# An antibody on a helix-and-strand surface

The chemical problem at this site is to satisfy two kinds of surface at once. The target, a thiamine-binding protein domain-containing protein, offers helices where valines lie among polar and acidic side chains, and beside them a strand whose backbone can accept and donate hydrogen bonds. An antibody Fv must fit the first while lining up with the second. Nothing here is measured in a laboratory: structures and binding effects alike are computed predictions.

Target sequence: MATVTAGFQVLPNGKDVDTDGVIPKIVEVVQNSGLTYHVGPMETVIEGSIDDVFNVIKSAQQVGIDEGASDVLTNIKLHYHKDGVSIKDKLTHVNEGMQGK

Starting antibody: VH: QVQLQESGPGLVKPSETLSLTCTVSGYSLKYIGNYGWIRQPPGKGLEWIGSIYNTTKTYYNPSLKTRVTISVDTSKNQFSLKLSSVTAADTAVYYCARVGGPNALVSSPSNRPFSIWGQGTMVTVSS VL: QSALTQPPSASGSPGQSVTISCTGTSSDNIGDILLSWYQQHPGKAPKLMIYEDSNRASGVPDRFSGSKSGNTASLTVSGLQAEDEADYYCSSVTEDGVTVFGGGTKLTVL

Structure prediction before any mutation:
Amino acid sequence: MATVTAGFQVLPNGKDVDTDGVIPKIVEVVQNSGLTYHVGPMETVIEGSIDDVFNVIKSAQQVGIDEGASDVLTNIKLHYHKDGVSIKDKLTHVNEGMQGK
Amino acid sequence: QVQLQESGPGLVKPSETLSLTCTVSGYSLKYIGNYGWIRQPPGKGLEWIGSIYNTTKTYYNPSLKTRVTISVDTSKNQFSLKLSSVTAADTAVYYCARVGGPNALVSSPSNRPFSIWGQGTMVTVSS
Amino acid sequence: QSALTQPPSASGSPGQSVTISCTGTSSDNIGDILLSWYQQHPGKAPKLMIYEDSNRASGVPDRFSGSKSGNTASLTVSGLQAEDEADYYCSSVTEDGVTVFGGGTKLTVL
Repeated sequence: MATVTAGFQVLPNGKDVDTDGVIPKIVEVVQNSGLTYHVGPMETVIEGSIDDVFNVIKSAQQVGIDEGASDVLTNIKLHYHKDGVSIKDKLTHVNEGMQGK
Repeated sequence: QVQLQESGPGLVKPSETLSLTCTVSGYSLKYIGNYGWIRQPPGKGLEWIGSIYNTTKTYYNPSLKTRVTISVDTSKNQFSLKLSSVTAADTAVYYCARVGGPNALVSSPSNRPFSIWGQGTMVTVSS
Repeated sequence: QSALTQPPSASGSPGQSVTISCTGTSSDNIGDILLSWYQQHPGKAPKLMIYEDSNRASGVPDRFSGSKSGNTASLTVSGLQAEDEADYYCSSVTEDGVTVFGGGTKLTVL
């Protein structure tokens, strides 16, 4: 099965949501997934099978709802290649370009 | 705070099915999470039985694979062990446990240990 | 048989250091995999002490340390105390998702 890479951000909305309290719970879901991940300031990047990636994102959205959001906007960027795509490979290409090429 | 508690019959007859449940509190099983069953025969070491990842993916000890089923009931927040065709060799303390995630913002694929354990329940296989 | 080999026993006096080894077999080189260590007192559930070779689990005193060199992982208990008397297990997960425990080491505080 080809490995995909996804960047995602969960944006909970609603008067009853504690946004600062939701973020750590979403990070906990990602940490418990067993996938390779990188939690960044703007988004979280995860790597795995397409089914695993979407299951993590679904859980992250559900955390928002369970913590009081009336709706959740989830931004997802997905990179698929038939031979797989990894976070490590993406960084290798960026580093080569930045070395003055 | 996540807590786990095993429950089930303490005595099972040979050839029957051993059936245990683990009740989880402090975390919903509808979320991504990874759980397992480990046993310990009296006076012996730990033996992993199997794990369930993200409610659907199961991995089993090859020596037990044909006899073991692990499943999740999200409505009761429980996961279960069924071990069929038991013999005296299946007499042990049975533990349920949760696989912990790293406390970090960046991780490569890694071996993640059982960080939270139930108290264990003794199951004796005897006629 | 276990893919992880531990000595059946180890001992030390209070205040001393004791090291417990965990060695892969010739078919299971543990240099490329991550090890965990568990402590178990009699009648109690195991407790995670070390994960990813050298990281202490929450609440574990810094006198417990883990390391790995070549095909051998080590758990070192410094400043040995009476409550450290317990069984200790190493553990790993294979590429196929199979969890393996070592046979266990009974640590005695003299």

Residues are numbered sequentially along each chain, not by an antibody convention. At the start, the heavy-chain loop CDR-H1 lies on the helices, CDR-H2 reaches target D52, and CDR-H3 runs from target Q31 along the strand at T36 to V39. Each round mutates the incumbent, the best design so far, and is compared with it.

## CDR-H1 and CDR-H3 across the site

Q: Round 1 introduces heavy-chain Y31E, N34Y and R98K. What happens?

A: Predicted affinity falls sharply, and the variant cannot be placed reliably. Heavy-chain Y31 normally covers target V29, Q62 and V63 and hydrogen-bonds to D66. Glutamate would remove the ring and bring negative charge near that aspartate, a plausible cause, though the other mutations may contribute.

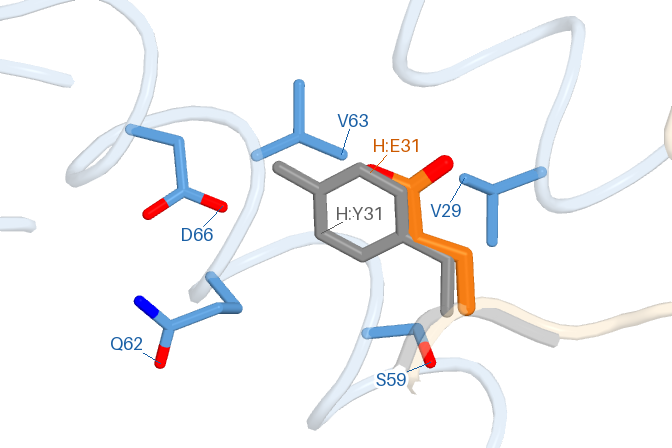
Heavy-chain Y31E, laid onto the earlier design's pose, near target V29, Q62, V63 and D66, with the old side chain gray, the new one orange and target residues blue. Only one of the repeated predictions is pictured each time, with dashes for its possible hydrogen bonds; the description keeps to bonds found in a majority of the models.

Q: How do heavy-chain N34W, G101H and S107A fare in round 2?

A: Predicted affinity increases, and this variant becomes the incumbent. Heavy-chain A107 keeps serine's backbone pairing with target Y37, so the hydroxyl seems dispensable. Heavy-chain positions 34 and 101 trade hydrogen bonds to target N32 for glancing contacts, while heavy-chain Y53 settles against target D52. These shifts do not clearly explain the gain.

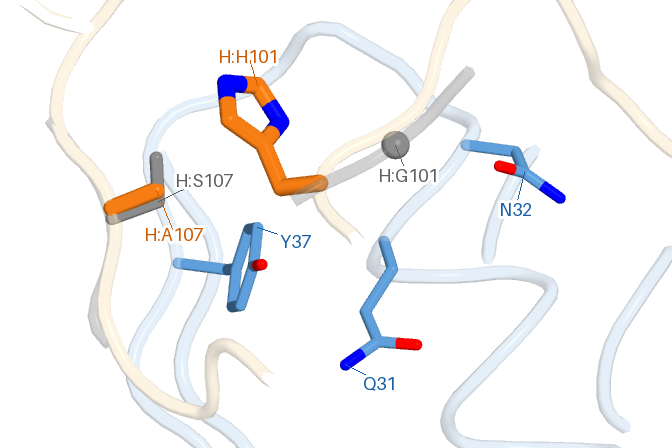
Heavy-chain S107A and G101H with target Q31, N32 and Y37.

Q: What do heavy-chain G33P and P102A do in round 3?

A: They are expected to reduce affinity greatly, and the binding geometry becomes uncertain. The original residues only graze target N32 and Q31, respectively. Adding one proline and removing another may reshape both loops.

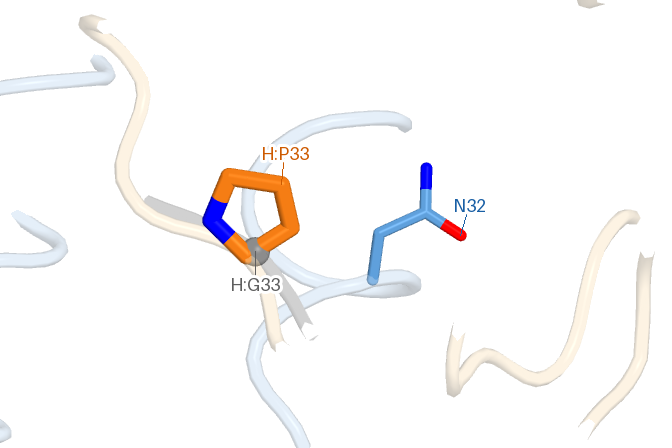
Heavy-chain G33P beside target N32.

Q: Round 4 combines heavy-chain Y31V, L105M and S108M. What is the result?

A: This is a much poorer predicted binder, with no dependable placement. Valine at heavy-chain 31 is nonpolar, but lacks tyrosine's breadth and its hydroxyl for target D66. The methionines alter residues beside the target strand, so the cause remains open.

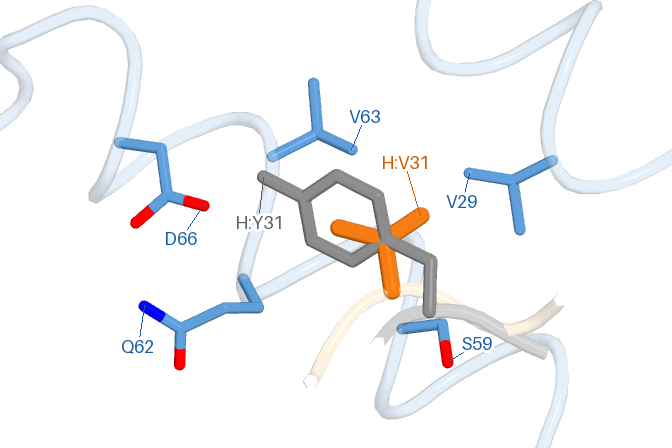
Heavy-chain Y31V with target V29, S59, Q62, V63 and D66.

Q: What follows from heavy-chain K30R, I32L and S108T in round 5?

A: Predicted affinity decreases steeply, and the model settles on no clear complex. Arginine could in principle keep lysine's salt bridge to target D66. Leucine, however, moves the branch point of a side chain fitted against target S33, N55 and V56, so shape may matter there.

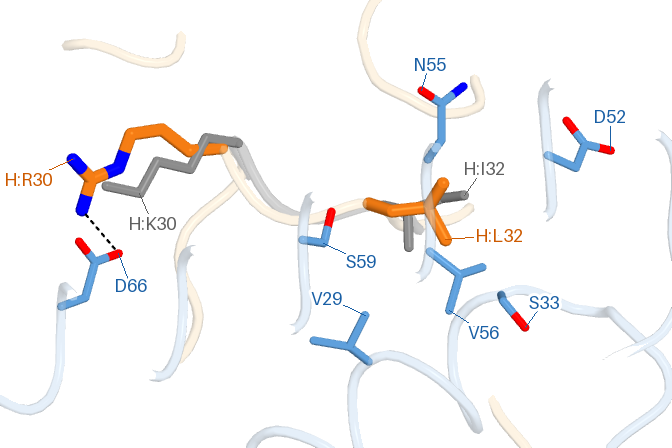
Heavy-chain I32L and K30R with target V29, S33, N55, V56, S59 and D66.

Q: In round 6, what comes of heavy-chain Y31R, I32N and G100T?

A: Predicted affinity falls a long way, again without a trustworthy pose. Both CDR-H1 mutations put strongly polar groups near the target's valines, which probably costs nonpolar contact. The threonine's own effect cannot be read.

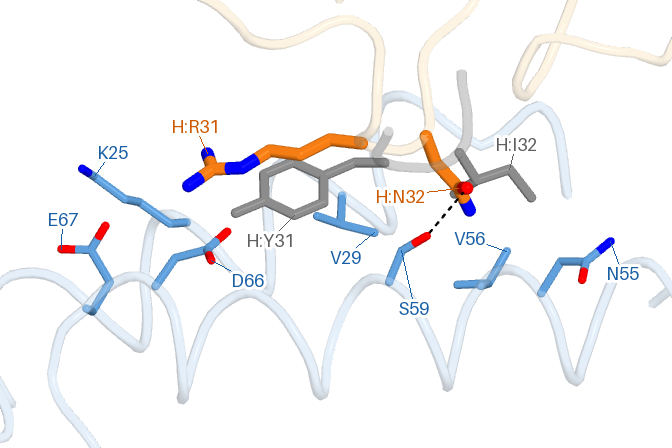
Heavy-chain I32N and Y31R with target V29, N55, V56, S59 and D66.

Q: Round 7 tries heavy-chain I32V, G100T and A104Y. How does it compare?

A: Predicted affinity rises greatly, giving a new incumbent. Heavy-chain V32 keeps isoleucine's branching, its contact with target V56 and its backbone hydrogen bond to S59. Heavy-chain T100 and Y104 rest against target Q31, though position 104 gives up its backbone hydrogen bonds. Heavy-chain H101 now pairs backbones with target Q31, and heavy-chain Y53 shifts its hydrogen bond from target S33 to D52. Enclosing the glutamine may help, but no mutation is isolated.

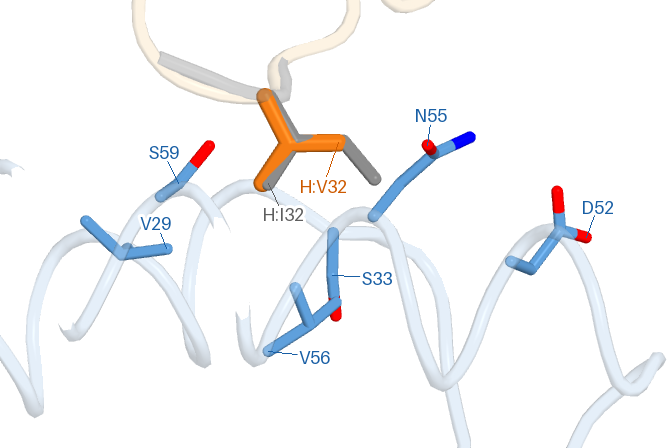
Heavy-chain I32V with target V29, S33, N55, V56 and S59.

Q: What is the effect of heavy-chain V32F, L105V and A107M in round 8?

A: The variant is a far poorer predicted binder and cannot be positioned with confidence. Phenylalanine may be too bulky for the space by target V56 and S59. The other mutations alter residues paired with target V39 and Y37, so both surfaces could be disturbed.

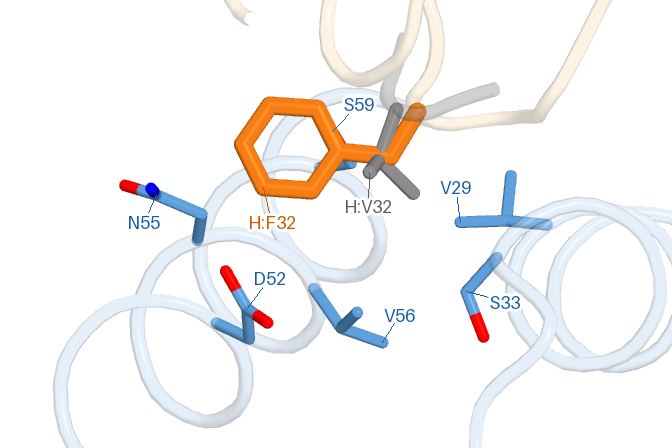
Heavy-chain V32F with target V29, S33, N55, V56 and S59.

## The flanks of CDR-H3

Q: Round 9 brings heavy-chain G33T, V99Q and S110N. What changes?

A: Predicted affinity decreases markedly. Heavy-chain positions 33 and 99 still only brush target N32, and heavy-chain N110 loosens serine's contact with target G34. Heavy-chain T100 and H101 no longer lie snugly against target Q31, although the threonine gains a hydrogen bond there. The bond from heavy-chain Y53 to target D52 also goes, suggesting a wider shift.

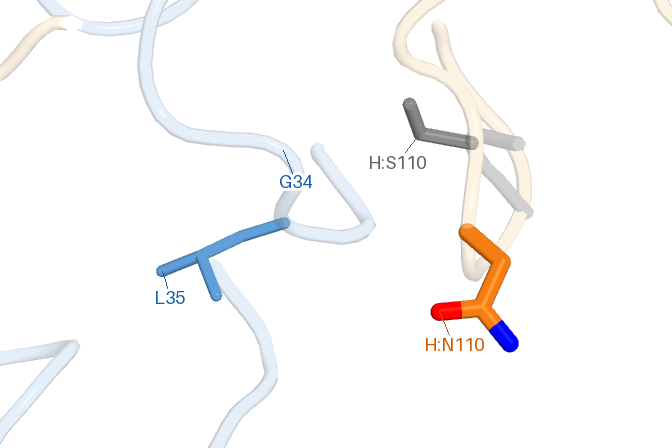
Heavy-chain S110N beside target G34 and L35.

Q: How does round 10 turn out, with heavy-chain V99L, T100A and S110D?

A: The set is expected to reduce affinity substantially. Heavy-chain L99 gains contact with target N32, but the smaller heavy-chain A100 hardly reaches target Q31, and heavy-chain D110 drifts from target G34. Hydrogen bonds to target D52 and Y37 also disappear. A small, neutral residue may fit best against the target's glycine.

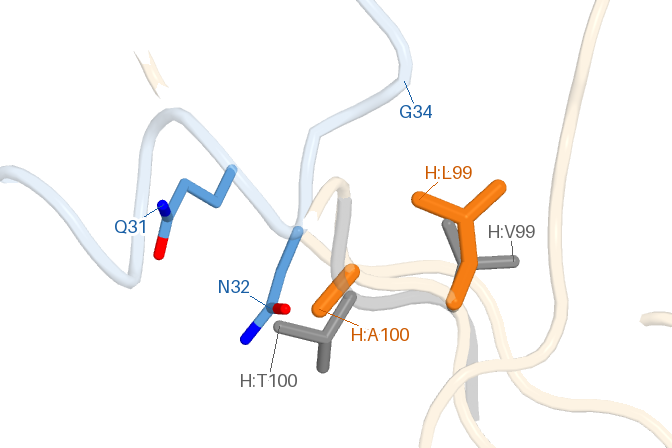
Heavy-chain T100A and V99L with target Q31, N32 and G34.

## CDR-H3 along the strand

Q: What happens with heavy-chain L105V, S108G and P109F in round 11?

A: Predicted affinity falls heavily, and no reliable pose emerges. Valine shortens the side chain lying on target V39. Heavy-chain S108 and P109 only skim the strand, but adding glycine and removing proline could make the loop floppier.

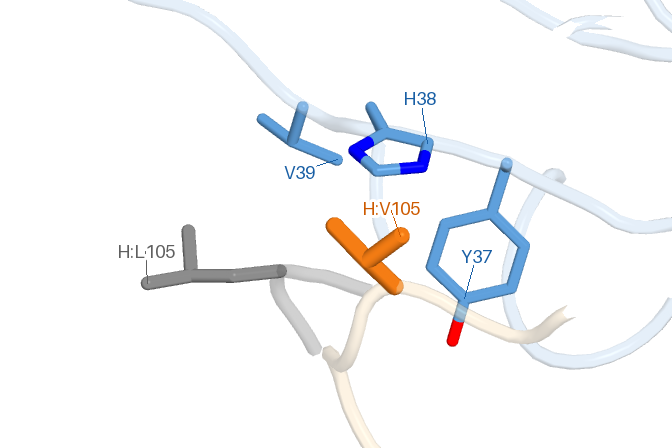
Heavy-chain L105V, laid onto the earlier design's pose, with target Y37, H38 and V39.

Q: Round 12 pairs heavy-chain H101A with L105Y. What is the outcome?

A: Predicted affinity decreases greatly, leaving the placement uncertain. Heavy-chain H101 spans target Q31 and Y37 and hydrogen-bonds to both, and alanine lacks the ring for that role. This round cannot separate its loss from the new tyrosine near target V39.

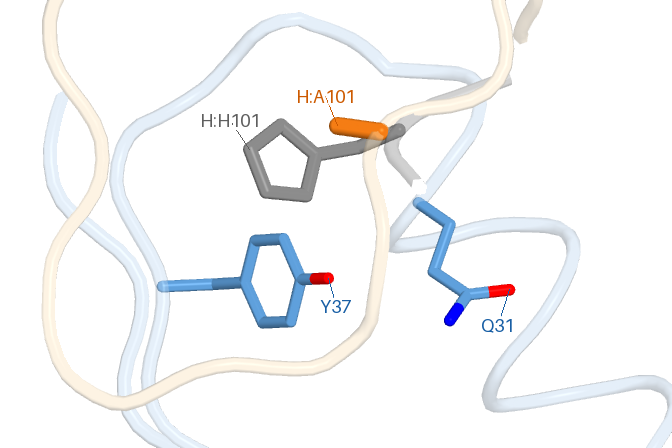
Heavy-chain H101A with target Q31 and Y37.

Q: How do heavy-chain Y53I, V106A and A107I perform in round 13?

A: They make a much poorer predicted binder. Heavy-chain I53 has no hydroxyl and loses target D52, while heavy-chain A106 only grazes target Y37. Heavy-chain I107 meets target H38 instead of pairing with Y37, and heavy-chain L105 loses target V39. Extra bulk at heavy-chain 107 may push the strands out of alignment.

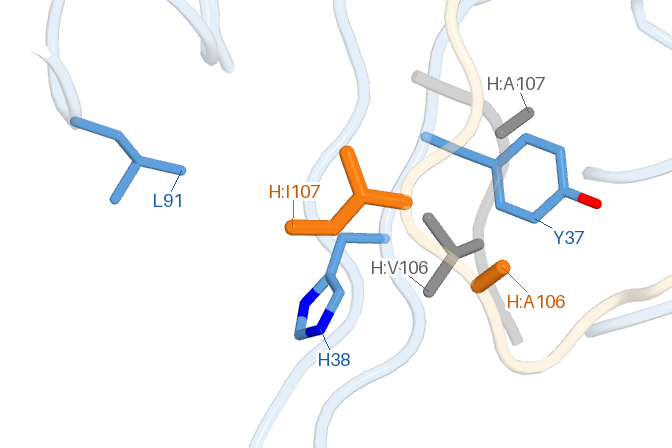
Heavy-chain A107I and V106A, with the old binder laid onto the new pose, near target Y37, H38 and L91.

Q: In round 14, what do heavy-chain H101A and S108T produce?

A: Predicted affinity falls steeply. Heavy-chain A101 still touches target Q31 and gains a backbone hydrogen bond to N32, but no longer links to Y37. Heavy-chain T108 only brushes target T36, and heavy-chain Y53 leaves target D52. With round 12, this suggests that the histidine matters.

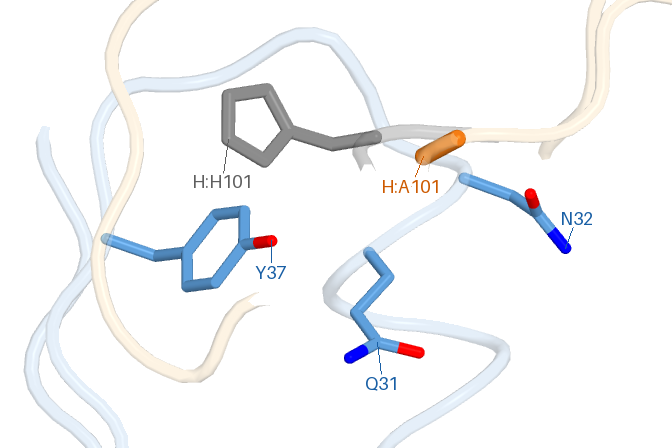
Heavy-chain H101A with target Q31, N32 and Y37.

## CDR-H2 and the strand edge

Q: Round 15 tests heavy-chain N54D, L105Y and S110D. Where does that lead?

A: The combination is expected to reduce affinity considerably. Heavy-chain D54 gains a hydrogen bond to target N55, and heavy-chain Y105 preserves the pairing with target V39. However, heavy-chain D110 again leaves target G34, the contact around target Q31 loosens, and the hydrogen bond to target D52 goes. The acidic substitutions look likelier causes than the tyrosine.

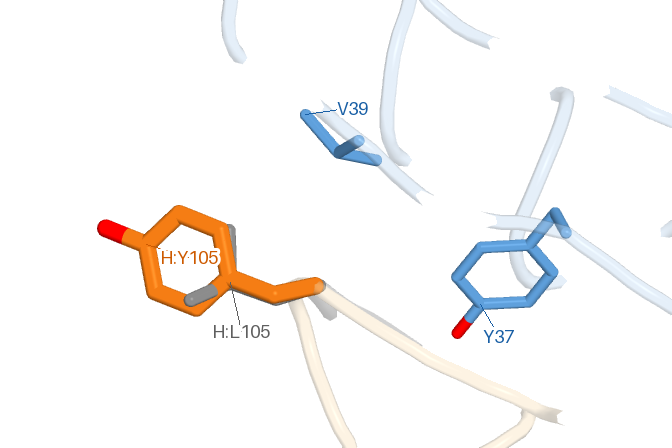
Heavy-chain L105Y with target Y37 and V39.

Q: What do heavy-chain Y53N and V106I yield in round 16?

A: Predicted affinity decreases by a wide margin. Heavy-chain I106 makes firmer contact with target H38, but heavy-chain N53 loses target D52 and only grazes N55. Contacts with target G34 also lapse. Since isoleucine loses the aspartate too, heavy-chain 53 probably needs tyrosine's reach as well as polarity.

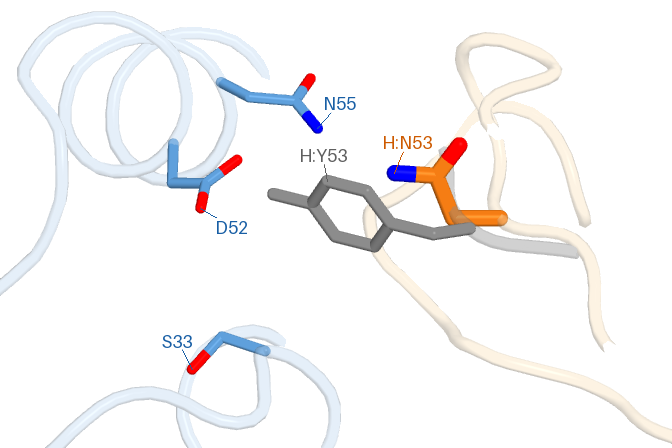
Heavy-chain Y53N with target S33, D52 and N55.

Q: Round 17 joins heavy-chain L105Y and V106Y. What results?

A: This is a better predicted binder and takes over as the incumbent. Heavy-chain Y105 keeps the pairing with target V39, and heavy-chain Y106 lies against target H38, which valine scarcely reached. Heavy-chain Y104 moves from target Q31 to P24. Broad rings may cover the strand better, though the credit cannot be divided. The losses in rounds 12 and 15 thus seem to depend on the mutations accompanying L105Y.

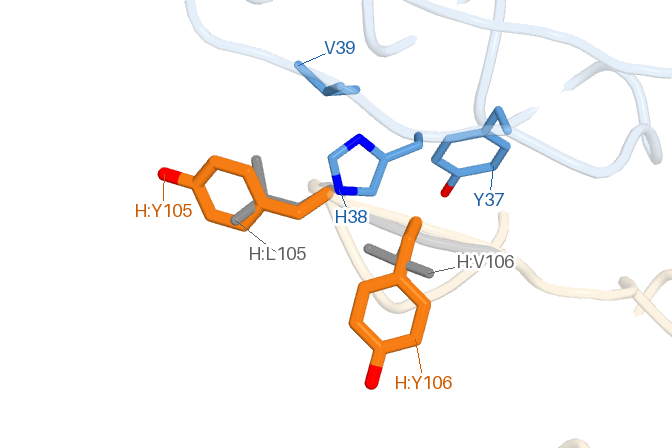
Heavy-chain L105Y and V106Y with target Y37, H38 and V39.

Q: What about heavy-chain K57R and S108T with light-chain I33L in round 18?

A: Predicted affinity is essentially unchanged, so the incumbent stays. Heavy-chain R57 forms a salt bridge with target D52 as heavy-chain Y53 loses its hydrogen bond there, perhaps an even trade. Heavy-chain T108 rests against target T36 and appears tolerated, which points to its companions in rounds 5 and 14. Light-chain 33 makes no lasting contact in either form.

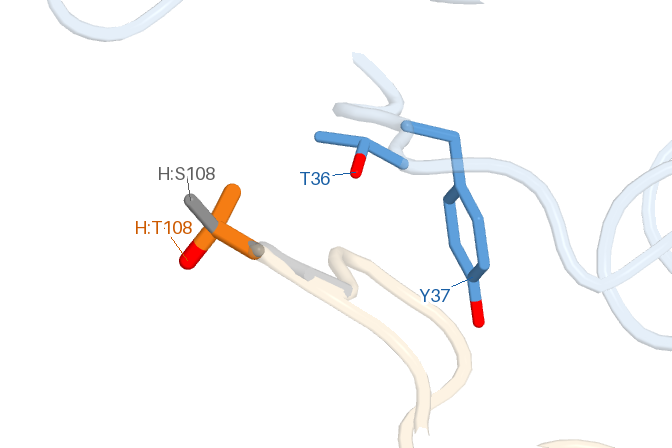
Heavy-chain S108T with target T36 and Y37.

## The whole interface

The best design comes from round 17. It carries heavy-chain I32V, N34W, G100T, G101H, A104Y, L105Y, V106Y and S107A, and is a far better predicted binder than the start, with a confidently modelled interface.

Final antibody: VH: QVQLQESGPGLVKPSETLSLTCTVSGYSLKYVGWYGWIRQPPGKGLEWIGSIYNTTKTYYNPSLKTRVTISVDTSKNQFSLKLSSVTAADTAVYYCARVTHPNYYYASPSNRPFSIWGQGTMVTVSS VL: QSALTQPPSASGSPGQSVTISCTGTSSDNIGDILLSWYQQHPGKAPKLMIYEDSNRASGVPDRFSGSKSGNTASLTVSGLQAEDEADYYCSSVTEDGVTVFGGGTKLTVL

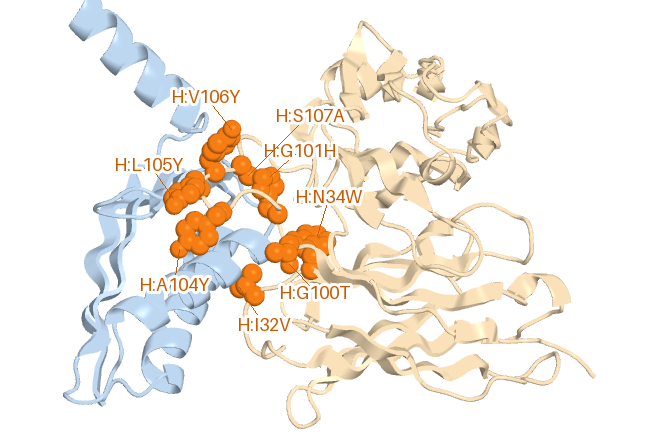
The final complex, with the target pale blue, the binder pale orange and side chains that differ from the start as orange spheres.

Because mutations arrive in groups, preferences at single positions are inferences. On the helices, the predictions favor a compact, beta-branched residue at heavy-chain 32 against target V56, and tyrosine at heavy-chain 31 and 53 to combine broad contact with hydrogen bonds to target D66 and D52. Heavy-chain K30 and R98 supply positive charge for target D66 and E28, while heavy-chain W34 engages target N32 and S33.

Between helix and strand, they favor heavy-chain T100 against target Q31 and heavy-chain H101 bridging target Q31 and Y37. Along the strand, they favor backbone pairing from heavy-chain 105 and 107, with the latter kept small. Tyrosines at heavy-chain 104 to 106 cover target P24, V27, V39 and H38, and heavy-chain S110 fits against target G34.

Within the heavy chain, the predictions argue against removing the rings at 31, 53 or 101, placing bulky or polar residues at 32, replacing G33, enlarging 107, or putting a larger or acidic side chain at 110.